# Interface mutations in a minibinder against a winged helix-turn-helix regulator

A binder for this site had to cover exposed aliphatic and aromatic side chains while accommodating the glutamates and arginines around them. The largely helical surface belonged to a winged helix-turn-helix transcriptional regulator from Actinomycetota, and the binder was a 69-residue protein with three helices. All structures and binding effects were computed and would need confirmation by experiment.

Target sequence: MSRAVGTTLTALEDSTRRGVVEALAERRMSAGELASQLDVTPAFLTRHLRVLRDARIVRASLDAGDQRRHVYELRPEPLHELRDWADDVAAFWRRQLAGFADHVETSSTSRSDRRVRGGRSARR

Starting binder sequence: GPEYEAHVNEFVGLQEQIIDVVDKISDGDDKKTLKIAELLLKSLKLMKKMRKKFPERGEELAKMFPPYN

Modelled complex:
């Protein structure tokens, strides 16, 4: 797993931050618009928007008509990278199921497998 | 023992949920992408816990899943 994917996952651990990302997937918004849509105060969002910006999941630009207002939008790259890694995990997991069953059996004592294993060994 | 097997079964369940979401997701489905993120975080935390509590077996399990290393 790359450091970029790890950073993205950590930033998305919080449900409020996932809500911000979901809202921005529809359109770009100011902090005030996000606060209104999520039914929270702008002050509550300040730290969360900072975390998302530091993780490069969102970017902020100044409103052309009001230089004191920031408008937020998603950067698509972190979510694309996360999805690509999830595809890799799913593909890898599909291949490992049989090896995983062997790991569980060799790492623990099984009462029923002990009987089956003993009988199988005796026949061979 | 039984504690290790319980953690392993929980980990298996998380991987099966990830596969299920991945199989159903379309391009640009950010809501399902966020669900995948949640499941991946749970999986990473569980792997870390198993490596700590069961150093020998947990490390072997981690080697079977390089994407989580």
């Amino acid at each position: 797993m790359s450091r970029a994917v790890g950073t993205t996952l950590t930033a998305l651990e919080d449900s409020t931050r996932r809500g911000v990302v979901e809202a921005l997937a529809e359109r770009r918004m100011s902090a005030g618009e996000l606060a209104s849509q999520l039914d929270v105060t702008p002050a509550f969002l300040t730290r969360h928007l900072r975390v998302l910006r530091d993780a490069r999941i969102v970017r902020a630009s100044l409103d052309a008509g009001d230089q004191r207002r920031h408008v937020y939008e998603l950067r698509p790259e972190p979510l694309h990278e996360l999805r690509d890694w999830a595809d890799d995990v799913a593909a890898f997991w599909r291949r490992q199921l049989a090896g995983f069953a062997d790991h569980v059996e060799t790492s623990s004592t099984s009462r029923s497998d002990r009987r089956v294993r003993g009988g199988r060994s005796a026949r061979r | 023992g039984p504690e290790y097997e319980a953690h392993v079964n929980e980990f298996v369940g998380l991987q099966e949920q990830i596969i299920d979401v991945v199989d159903k997701i379309s391009d640009g489905d950010d809501k399902k992408t966020l669900k995948i993120a949640e499941l991946l975080l749970k999986s990473l935390k569980l792997m870390k816990k198993m490596r700590k509590k069961f150093p020998e077996r947990g490390e072997e399990l981690a080697k079977m899943f390089p994407p989580y290393n």

Each design added mutations to the running best, initially the starting binder, and was compared with it. Mutations were carried forward only when predicted affinity increased. Mutated positions always belonged to the binder.

## Design 1: Glu5Leu and Glu60Gln

Glu5 in helix 1 touched target Val104 and hydrogen-bonded to target Ser108, while Glu60 in helix 3 met target His103. Replacing them with leucine and glutamine left predicted affinity essentially unchanged. Both new residues only grazed those partners, suggesting that the original contacts contributed little.

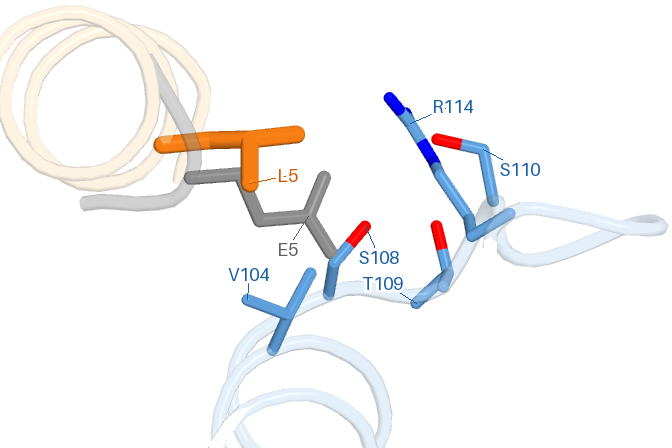
Glu5Leu is shown near target Val104 and Ser108, with the old side chain gray, the new one orange and target residues blue. The close-ups each come from a single predicted structure, whose polar contacts are dashed; some don't hold up in repeat predictions, and the text doesn't count them.

## Design 2: Val12Phe and Ala37Phe

Phenylalanine replaced both Val12, which lay against target Trp93 and Phe100, and Ala37 in helix 2, which skimmed target Leu9, Leu12 and Leu82. Predicted affinity decreased. Phe12 additionally reached target Arg117, and Phe37 pressed against target Leu12 and Leu82, but binder Val22 and Leu34 lost contacts. The rings may have displaced existing packing.

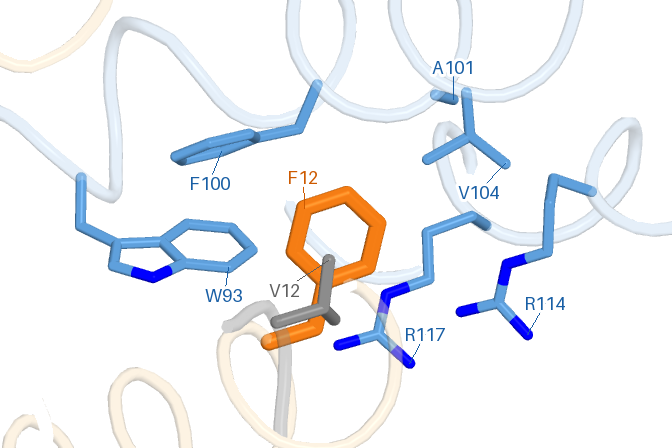
Val12Phe is shown with target Trp93, Phe100 and Arg117.

## Design 3: Ala37Gly and Leu40Ala

Ala37, in light contact with target leucines, became glycine, and Leu40, resting on target Leu9, Trp85 and Val89, became alanine. This design was expected to be a stronger binder and became the running best. Gly37 stayed near target Leu9 and Leu82, and Ala40 retained target Leu9 and Trp85. The binder shifted, its Tyr68 reaching target Met1 and its Tyr4 leaving target His103. A flatter face plausibly let helix 2 seat better, despite glycine's usual cost to helix stability.

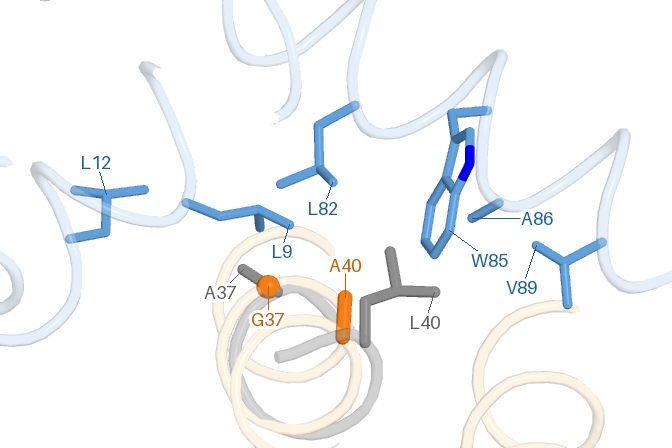
Leu40Ala and Ala37Gly are shown with target Leu9, Leu82 and Trp85.

## Design 4: Ala40Phe and Leu44Val

Ala40, against target Leu9 and Trp85, was enlarged to phenylalanine, while Leu44, against target Met1, was shortened to valine. Predicted affinity decreased sharply. Phe40 found no new partners, Val44 had no stable contact, and the backbone of binder Pro67 lost its hydrogen bond to target Trp85. The binder moved, possibly to accommodate the ring.

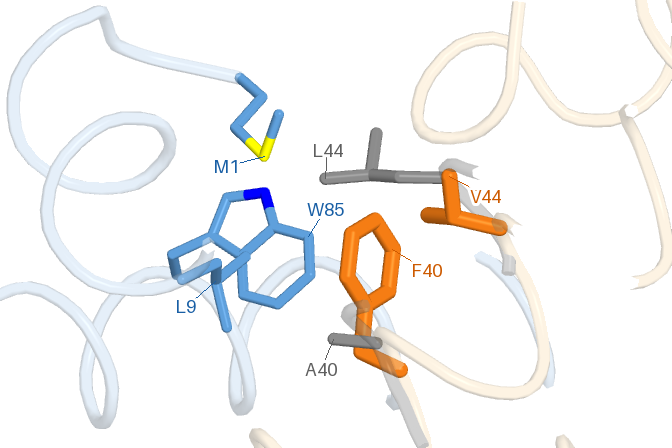
Ala40Phe and Leu44Val are shown with target Met1, Leu9 and Trp85.

## Design 5: Val22Ala and Lys31Asp

Val22 in helix 1, covering target Ala86 and Ala90, became alanine, and Lys31, just reaching target Glu22, became aspartate. A weaker binder was predicted. Ala22 made no lasting contact, and Asp31 brought a negative charge close to target Glu22. Lost packing and charge repulsion could both have contributed.

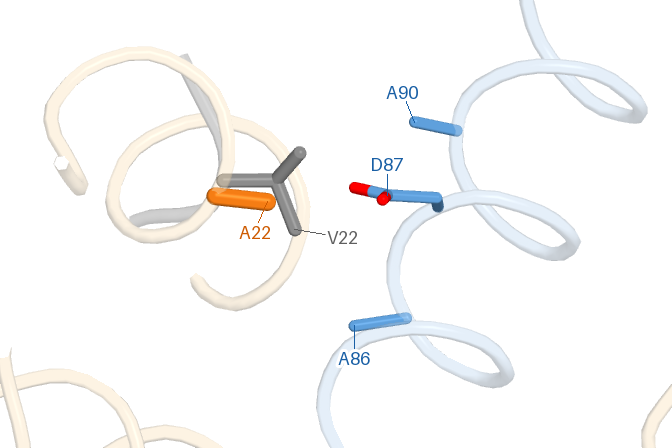
Val22Ala is shown with target Ala86, Asp87 and Ala90.

## Design 6: Thr33Phe and Pro67Ile

Phenylalanine replaced Thr33, which touched target Leu79 and Leu82. Isoleucine replaced Pro67, which met target Val89 and Phe92 and hydrogen-bonded through its backbone to target Met1 and Trp85. The result was expected to be a much weaker binder. Phe33 added target Val21, while Ile67 gained target Asp88 but lost the Phe92 contact and the Trp85 bond. Proline's rigidity may have positioned the backbone for that bond.

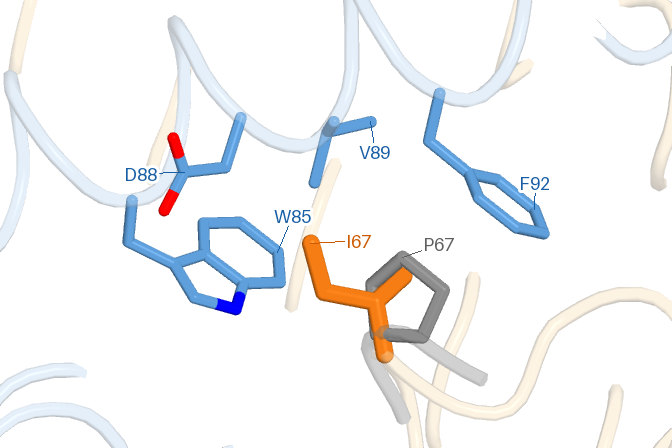
Pro67Ile is shown with target Trp85, Asp88, Val89 and Phe92.

## Design 7: Gly37Met and Ala40Leu

Gly37, which brushed target Leu9 and Leu82, became methionine, and Ala40, beside target Leu9 and Trp85, returned to leucine. A large decrease in predicted affinity followed. Met37 reached target Leu12, Arg18 and Leu82, but Leu40 kept only target Trp85. The binder shifted, and its Asp30, Thr33 and Leu34 all lost contacts, as though the added bulk had levered helix 2 out of place.

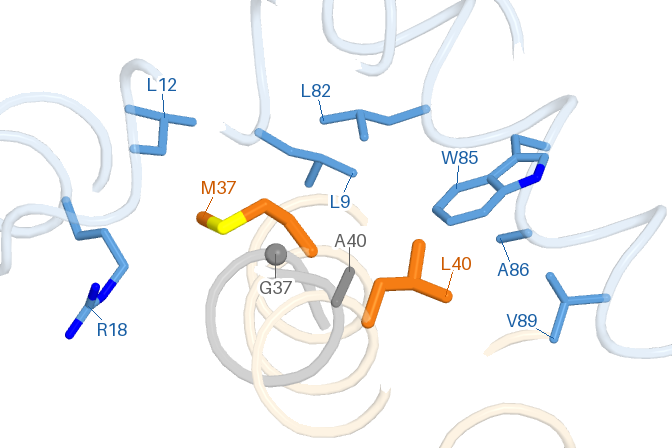
Gly37Met and Ala40Leu are shown with target Leu12, Arg18, Leu82 and Trp85.

## Design 8: Val22Leu and Ala40Lys

Leucine replaced Val22 over target Ala86 and Ala90, and lysine replaced Ala40 beside target Leu9 and Trp85. Predicted affinity decreased greatly. Leu22 exchanged target Ala90 for Arg83, Lys40 extended to target Val5, and binder Asp23 lost its salt bridge to target Arg94. A long, charged side chain among nonpolar residues was probably costly, although the leucine may also have fitted poorly.

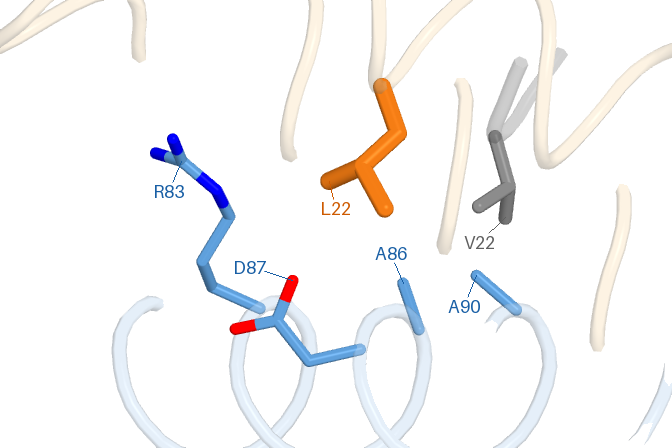
Val22Leu is shown with target Arg83, Ala86 and Ala90.

## Design 9: Thr33Phe and Leu34Met

Thr33, against target Leu79 and Leu82, became phenylalanine, and Leu34, against target Leu12, Val21 and Glu22, became methionine. The design was predicted to bind far more weakly. In a shifted complex, Phe33 met target Arg83, which binder Ile25 no longer touched, and Met34 traded target Leu12 for Arg18. This end of helix 2 appeared sensitive to side-chain shape.

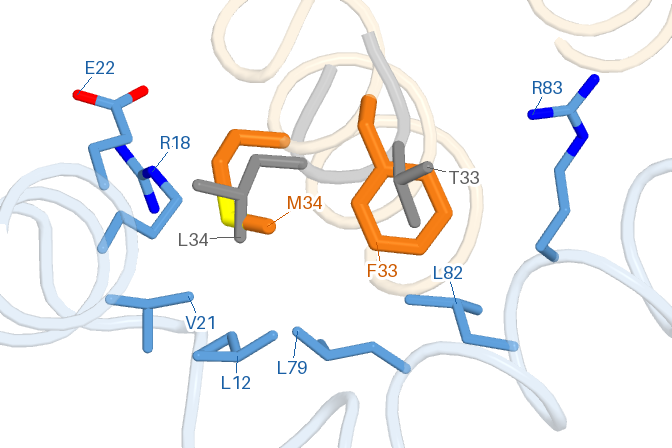
Leu34Met and Thr33Phe are shown with target Leu12, Arg18, Val21, Leu79 and Arg83.

## Design 10: Gln15Trp and Ile25Ser

Gln15 in helix 1, lying on target Trp93, became tryptophan, and loop residue Ile25, lying on target Arg83, became serine. Predicted affinity decreased. Trp15 added target Trp85 and Val89, and Ser25 and the nearby backbone hydrogen-bonded to target Arg83. These gains apparently failed to offset the packing lost by binder Val22 and Ile36 around target Ala86.

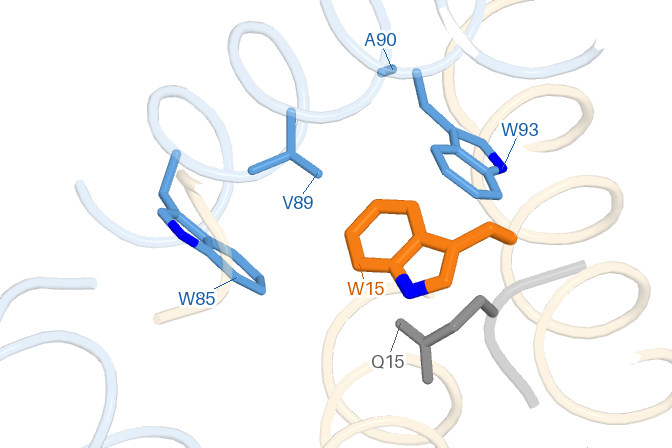
Gln15Trp is shown with target Trp85, Val89 and Trp93.

## Design 11: Lys45Asn and Phe65Tyr

Asparagine replaced Lys45, the salt-bridge partner of target Glu13, and tyrosine replaced Phe65, which touched target Trp93. This was expected to be a weaker binder. Tyr65 hydrogen-bonded to the backbone of target Val89 and gained aromatic neighbors, but Asn45 made no consistent contact. Binder Leu41 also left target Leu9, and binder Pro67 lost its bond to target Met1, so the losses may have outweighed the gains.

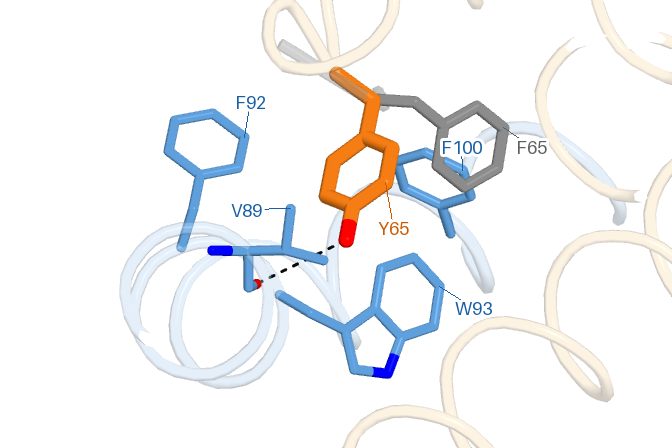
Phe65Tyr is shown with target Val89, Phe92, Trp93 and Phe100, with the old binder superimposed on the new pose.

## Design 12: Leu41Asn and Pro66Ala

Leu41 in helix 2, touching target Leu9 and Glu13, became asparagine, and Pro66, touching target Phe92, became alanine. Predicted affinity increased, making this the running best. Asn41 hydrogen-bonded to the backbone of target Leu9, and Ala66 retained target Phe92. The binder shifted, bringing its Phe11 onto target Trp93 and losing the salt bridge from its Lys45. A short polar residue may have suited the accessible target backbone, although neither mutation was tested alone.

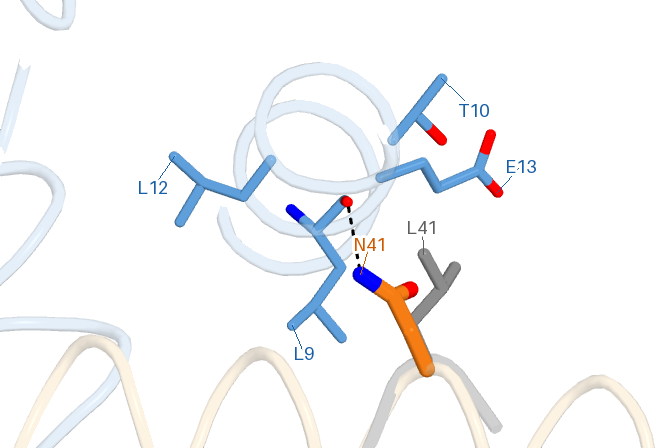
Leu41Asn is shown with target Leu9, Thr10, Leu12 and Glu13.

## Design 13: Gln15Gly and Leu34Phe

Glycine replaced Gln15 beside target Trp93, and phenylalanine replaced Leu34 among target Leu12, Val21 and Glu22. Predicted affinity decreased steeply. The binder adopted a different pose, with Gly15 only skimming target Ala86 and Phe34 scarcely reaching target Glu22. Lost packing, a more flexible helix 1 or an ill-fitting ring could each have unsettled the interface.

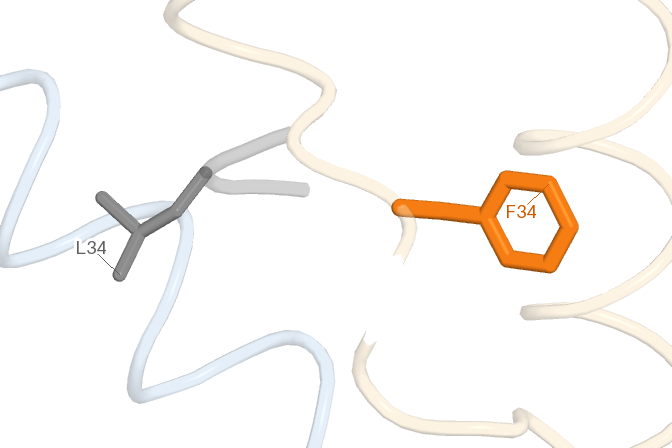
Leu34Phe is shown with the old binder superimposed on the new pose and no target residue near enough to draw.

## Design 14: Gln15Ile and Asn41Met

Gln15, on target Trp93, became isoleucine, and Asn41, bonded to the backbone of target Leu9, became methionine. The prediction was for a weaker binder. Ile15 kept target Trp93, while Met41 touched target Leu9 and Glu13 as leucine had. Binder Lys45 regained its salt bridge, which perhaps could not compensate for the missing asparagine hydrogen bond.

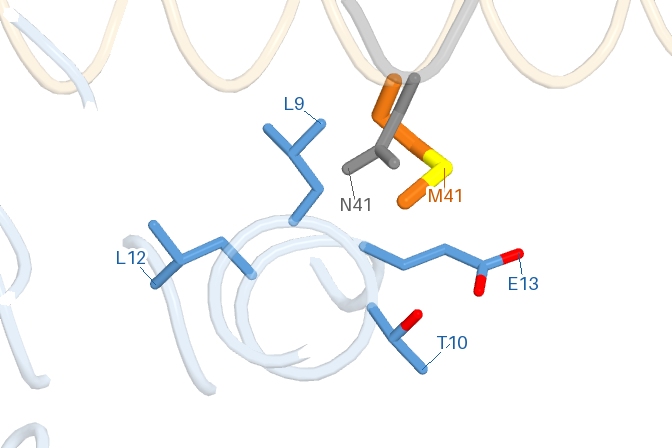
Asn41Met is shown with target Leu9 and Glu13.

## Design 15: Ile19Leu and Lys63Met

Leucine replaced Ile19, which spanned target Ala90, Trp93 and Arg94, and methionine replaced Lys63, which grazed target Phe92. Predicted affinity held about level, so neither was kept. Leu19 lost target Arg94 but retained the nonpolar partners, which presumably sufficed, and Met63 remained peripheral.

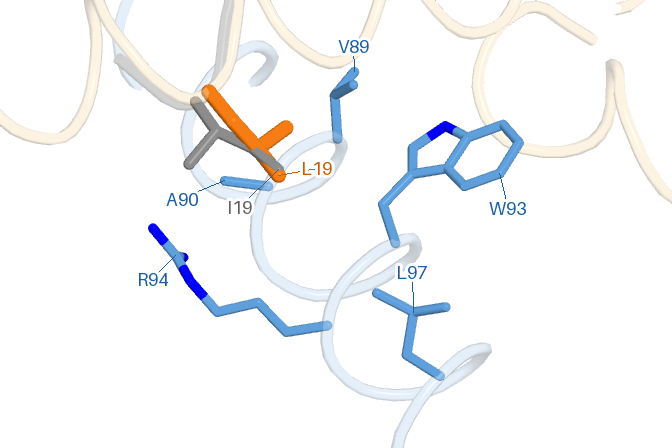
Ile19Leu is shown with target Ala90, Trp93 and Arg94.

## Design 16: Ile36Phe and Asn69Ile

Ile36, against target Ala86, became phenylalanine, and terminal Asn69, hydrogen-bonded to target Met1, became isoleucine. No appreciable change in affinity was predicted. Ile69 kept the bond, which involved only backbone atoms. Phe36 added target Leu82, Trp85 and Val89, and the contacts did not explain why this brought no benefit.

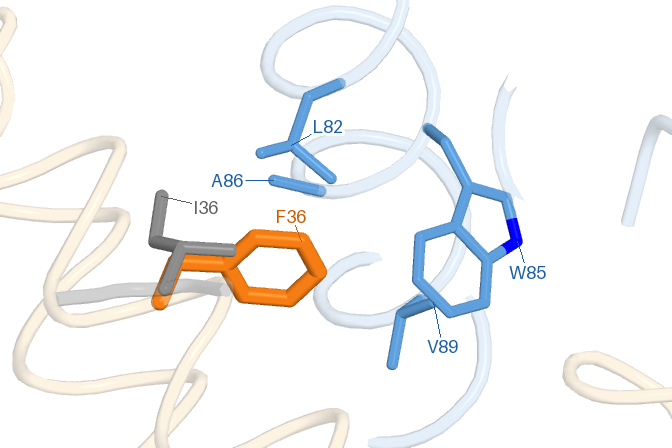
Ile36Phe is shown with target Leu82, Trp85, Ala86 and Val89.

## Design 17: Phe11Val and Asp30Gln

Valine replaced Phe11 beside target Trp93, and glutamine replaced Asp30 beside target Ala25 and Leu79. The design was expected to bind about as well as the running best. Both positions kept their partners, suggesting that neither the ring nor the charge was essential.

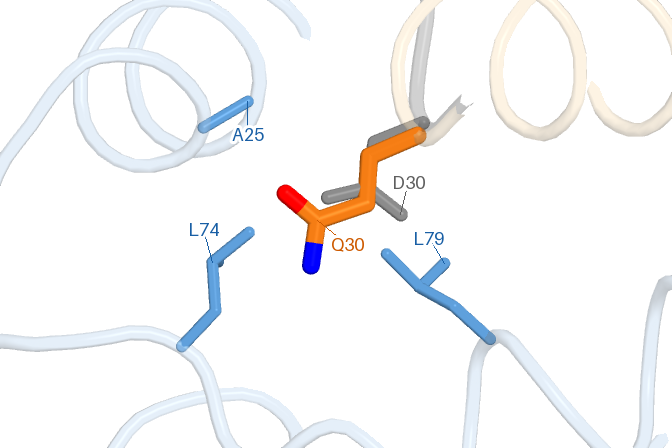
Asp30Gln is shown with target Ala25, Leu74 and Leu79.

## Design 18: Ile36Leu and Lys63Arg

Ile36, on target Ala86, became leucine, and Lys63, at the fringe of target Phe92, became arginine. Predicted affinity stayed much the same. So did the contacts, probably because both mutations preserved the side chain's chemical character.

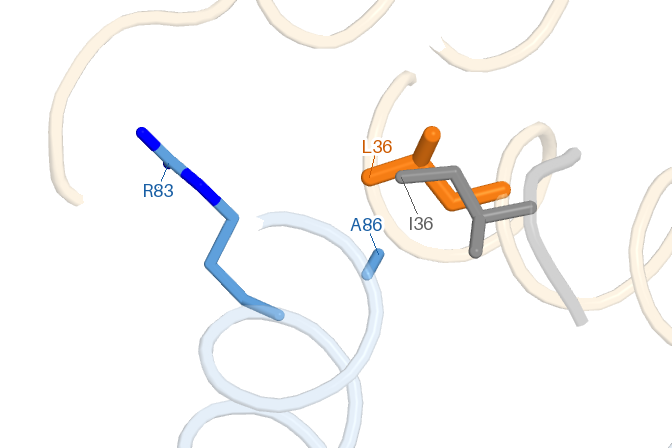
Ile36Leu is shown with target Arg83 and Ala86.

## Design 19: Gln15Asp and Tyr68Ile

Aspartate replaced Gln15 on target Trp93, and isoleucine replaced Tyr68 on target Trp85 and Val89. Predicted affinity decreased. Both positions kept their partners, but binder Met64 left target Trp93 and binder Ala66 left target Phe92. A charge beside tryptophan or looser seating of helix 3 may have been responsible.

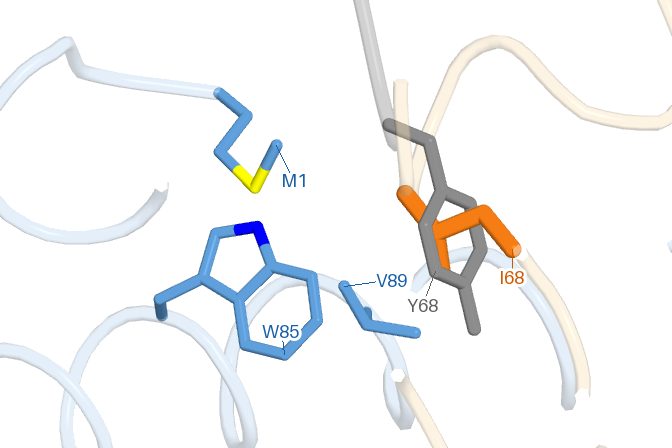
Tyr68Ile is shown with target Met1, Trp85 and Val89.

## The best design: Ala37Gly, Leu40Ala, Leu41Asn and Pro66Ala

Design 12 was the best overall and was expected to be a much stronger binder than the starting sequence. Its interface was modelled with confidence.

Final binder sequence: GPEYEAHVNEFVGLQEQIIDVVDKISDGDDKKTLKIGELANKSLKLMKKMRKKFPERGEELAKMFAPYN

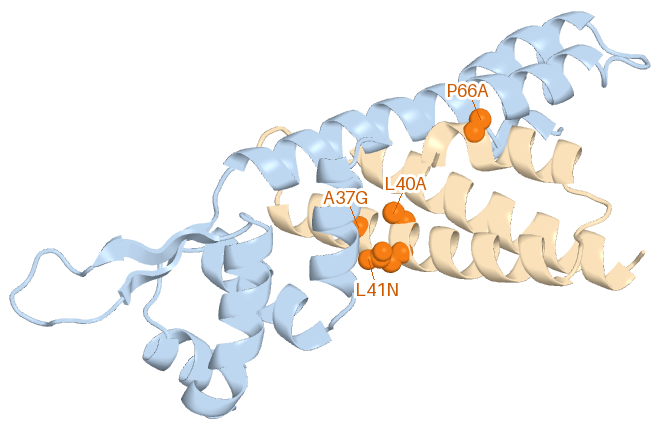
The final complex is shown with the target pale blue, the binder pale orange and side chains that differ from the start as orange spheres.

## What the predictions favored

On helix 2, the predictions favored very small residues at binder positions 37 and 40, facing target Leu9, Leu82 and Trp85, and asparagine at 41 to hydrogen-bond with the target backbone. Binder Thr33 and Leu34 covered the neighboring patch of target Leu12, Val21 and Leu79.

On helix 1, the favored arrangement placed Gln15 against target Trp93, isoleucine or leucine at 19, and Val22 over target Ala86 and Ala90, with Asp23 paired to target Arg94. Near the binder's C-terminus, Ala66, Pro67 and Tyr68 covered target Trp85, Val89 and Phe92. Binder positions 11, 30, 36, 63 and 69 tolerated the replacements tried.

Because mutations came in pairs, these individual preferences remained inferences. The predictions argued against bulk at 37 or 40, phenylalanine at 33, a negative charge beside target Glu22, and the replacements tried for binder Gln15, Val22, Leu34 and Pro67. Overall, they favored a close, flat fit along helix 2 over larger side chains that gained contacts at their neighbors' expense.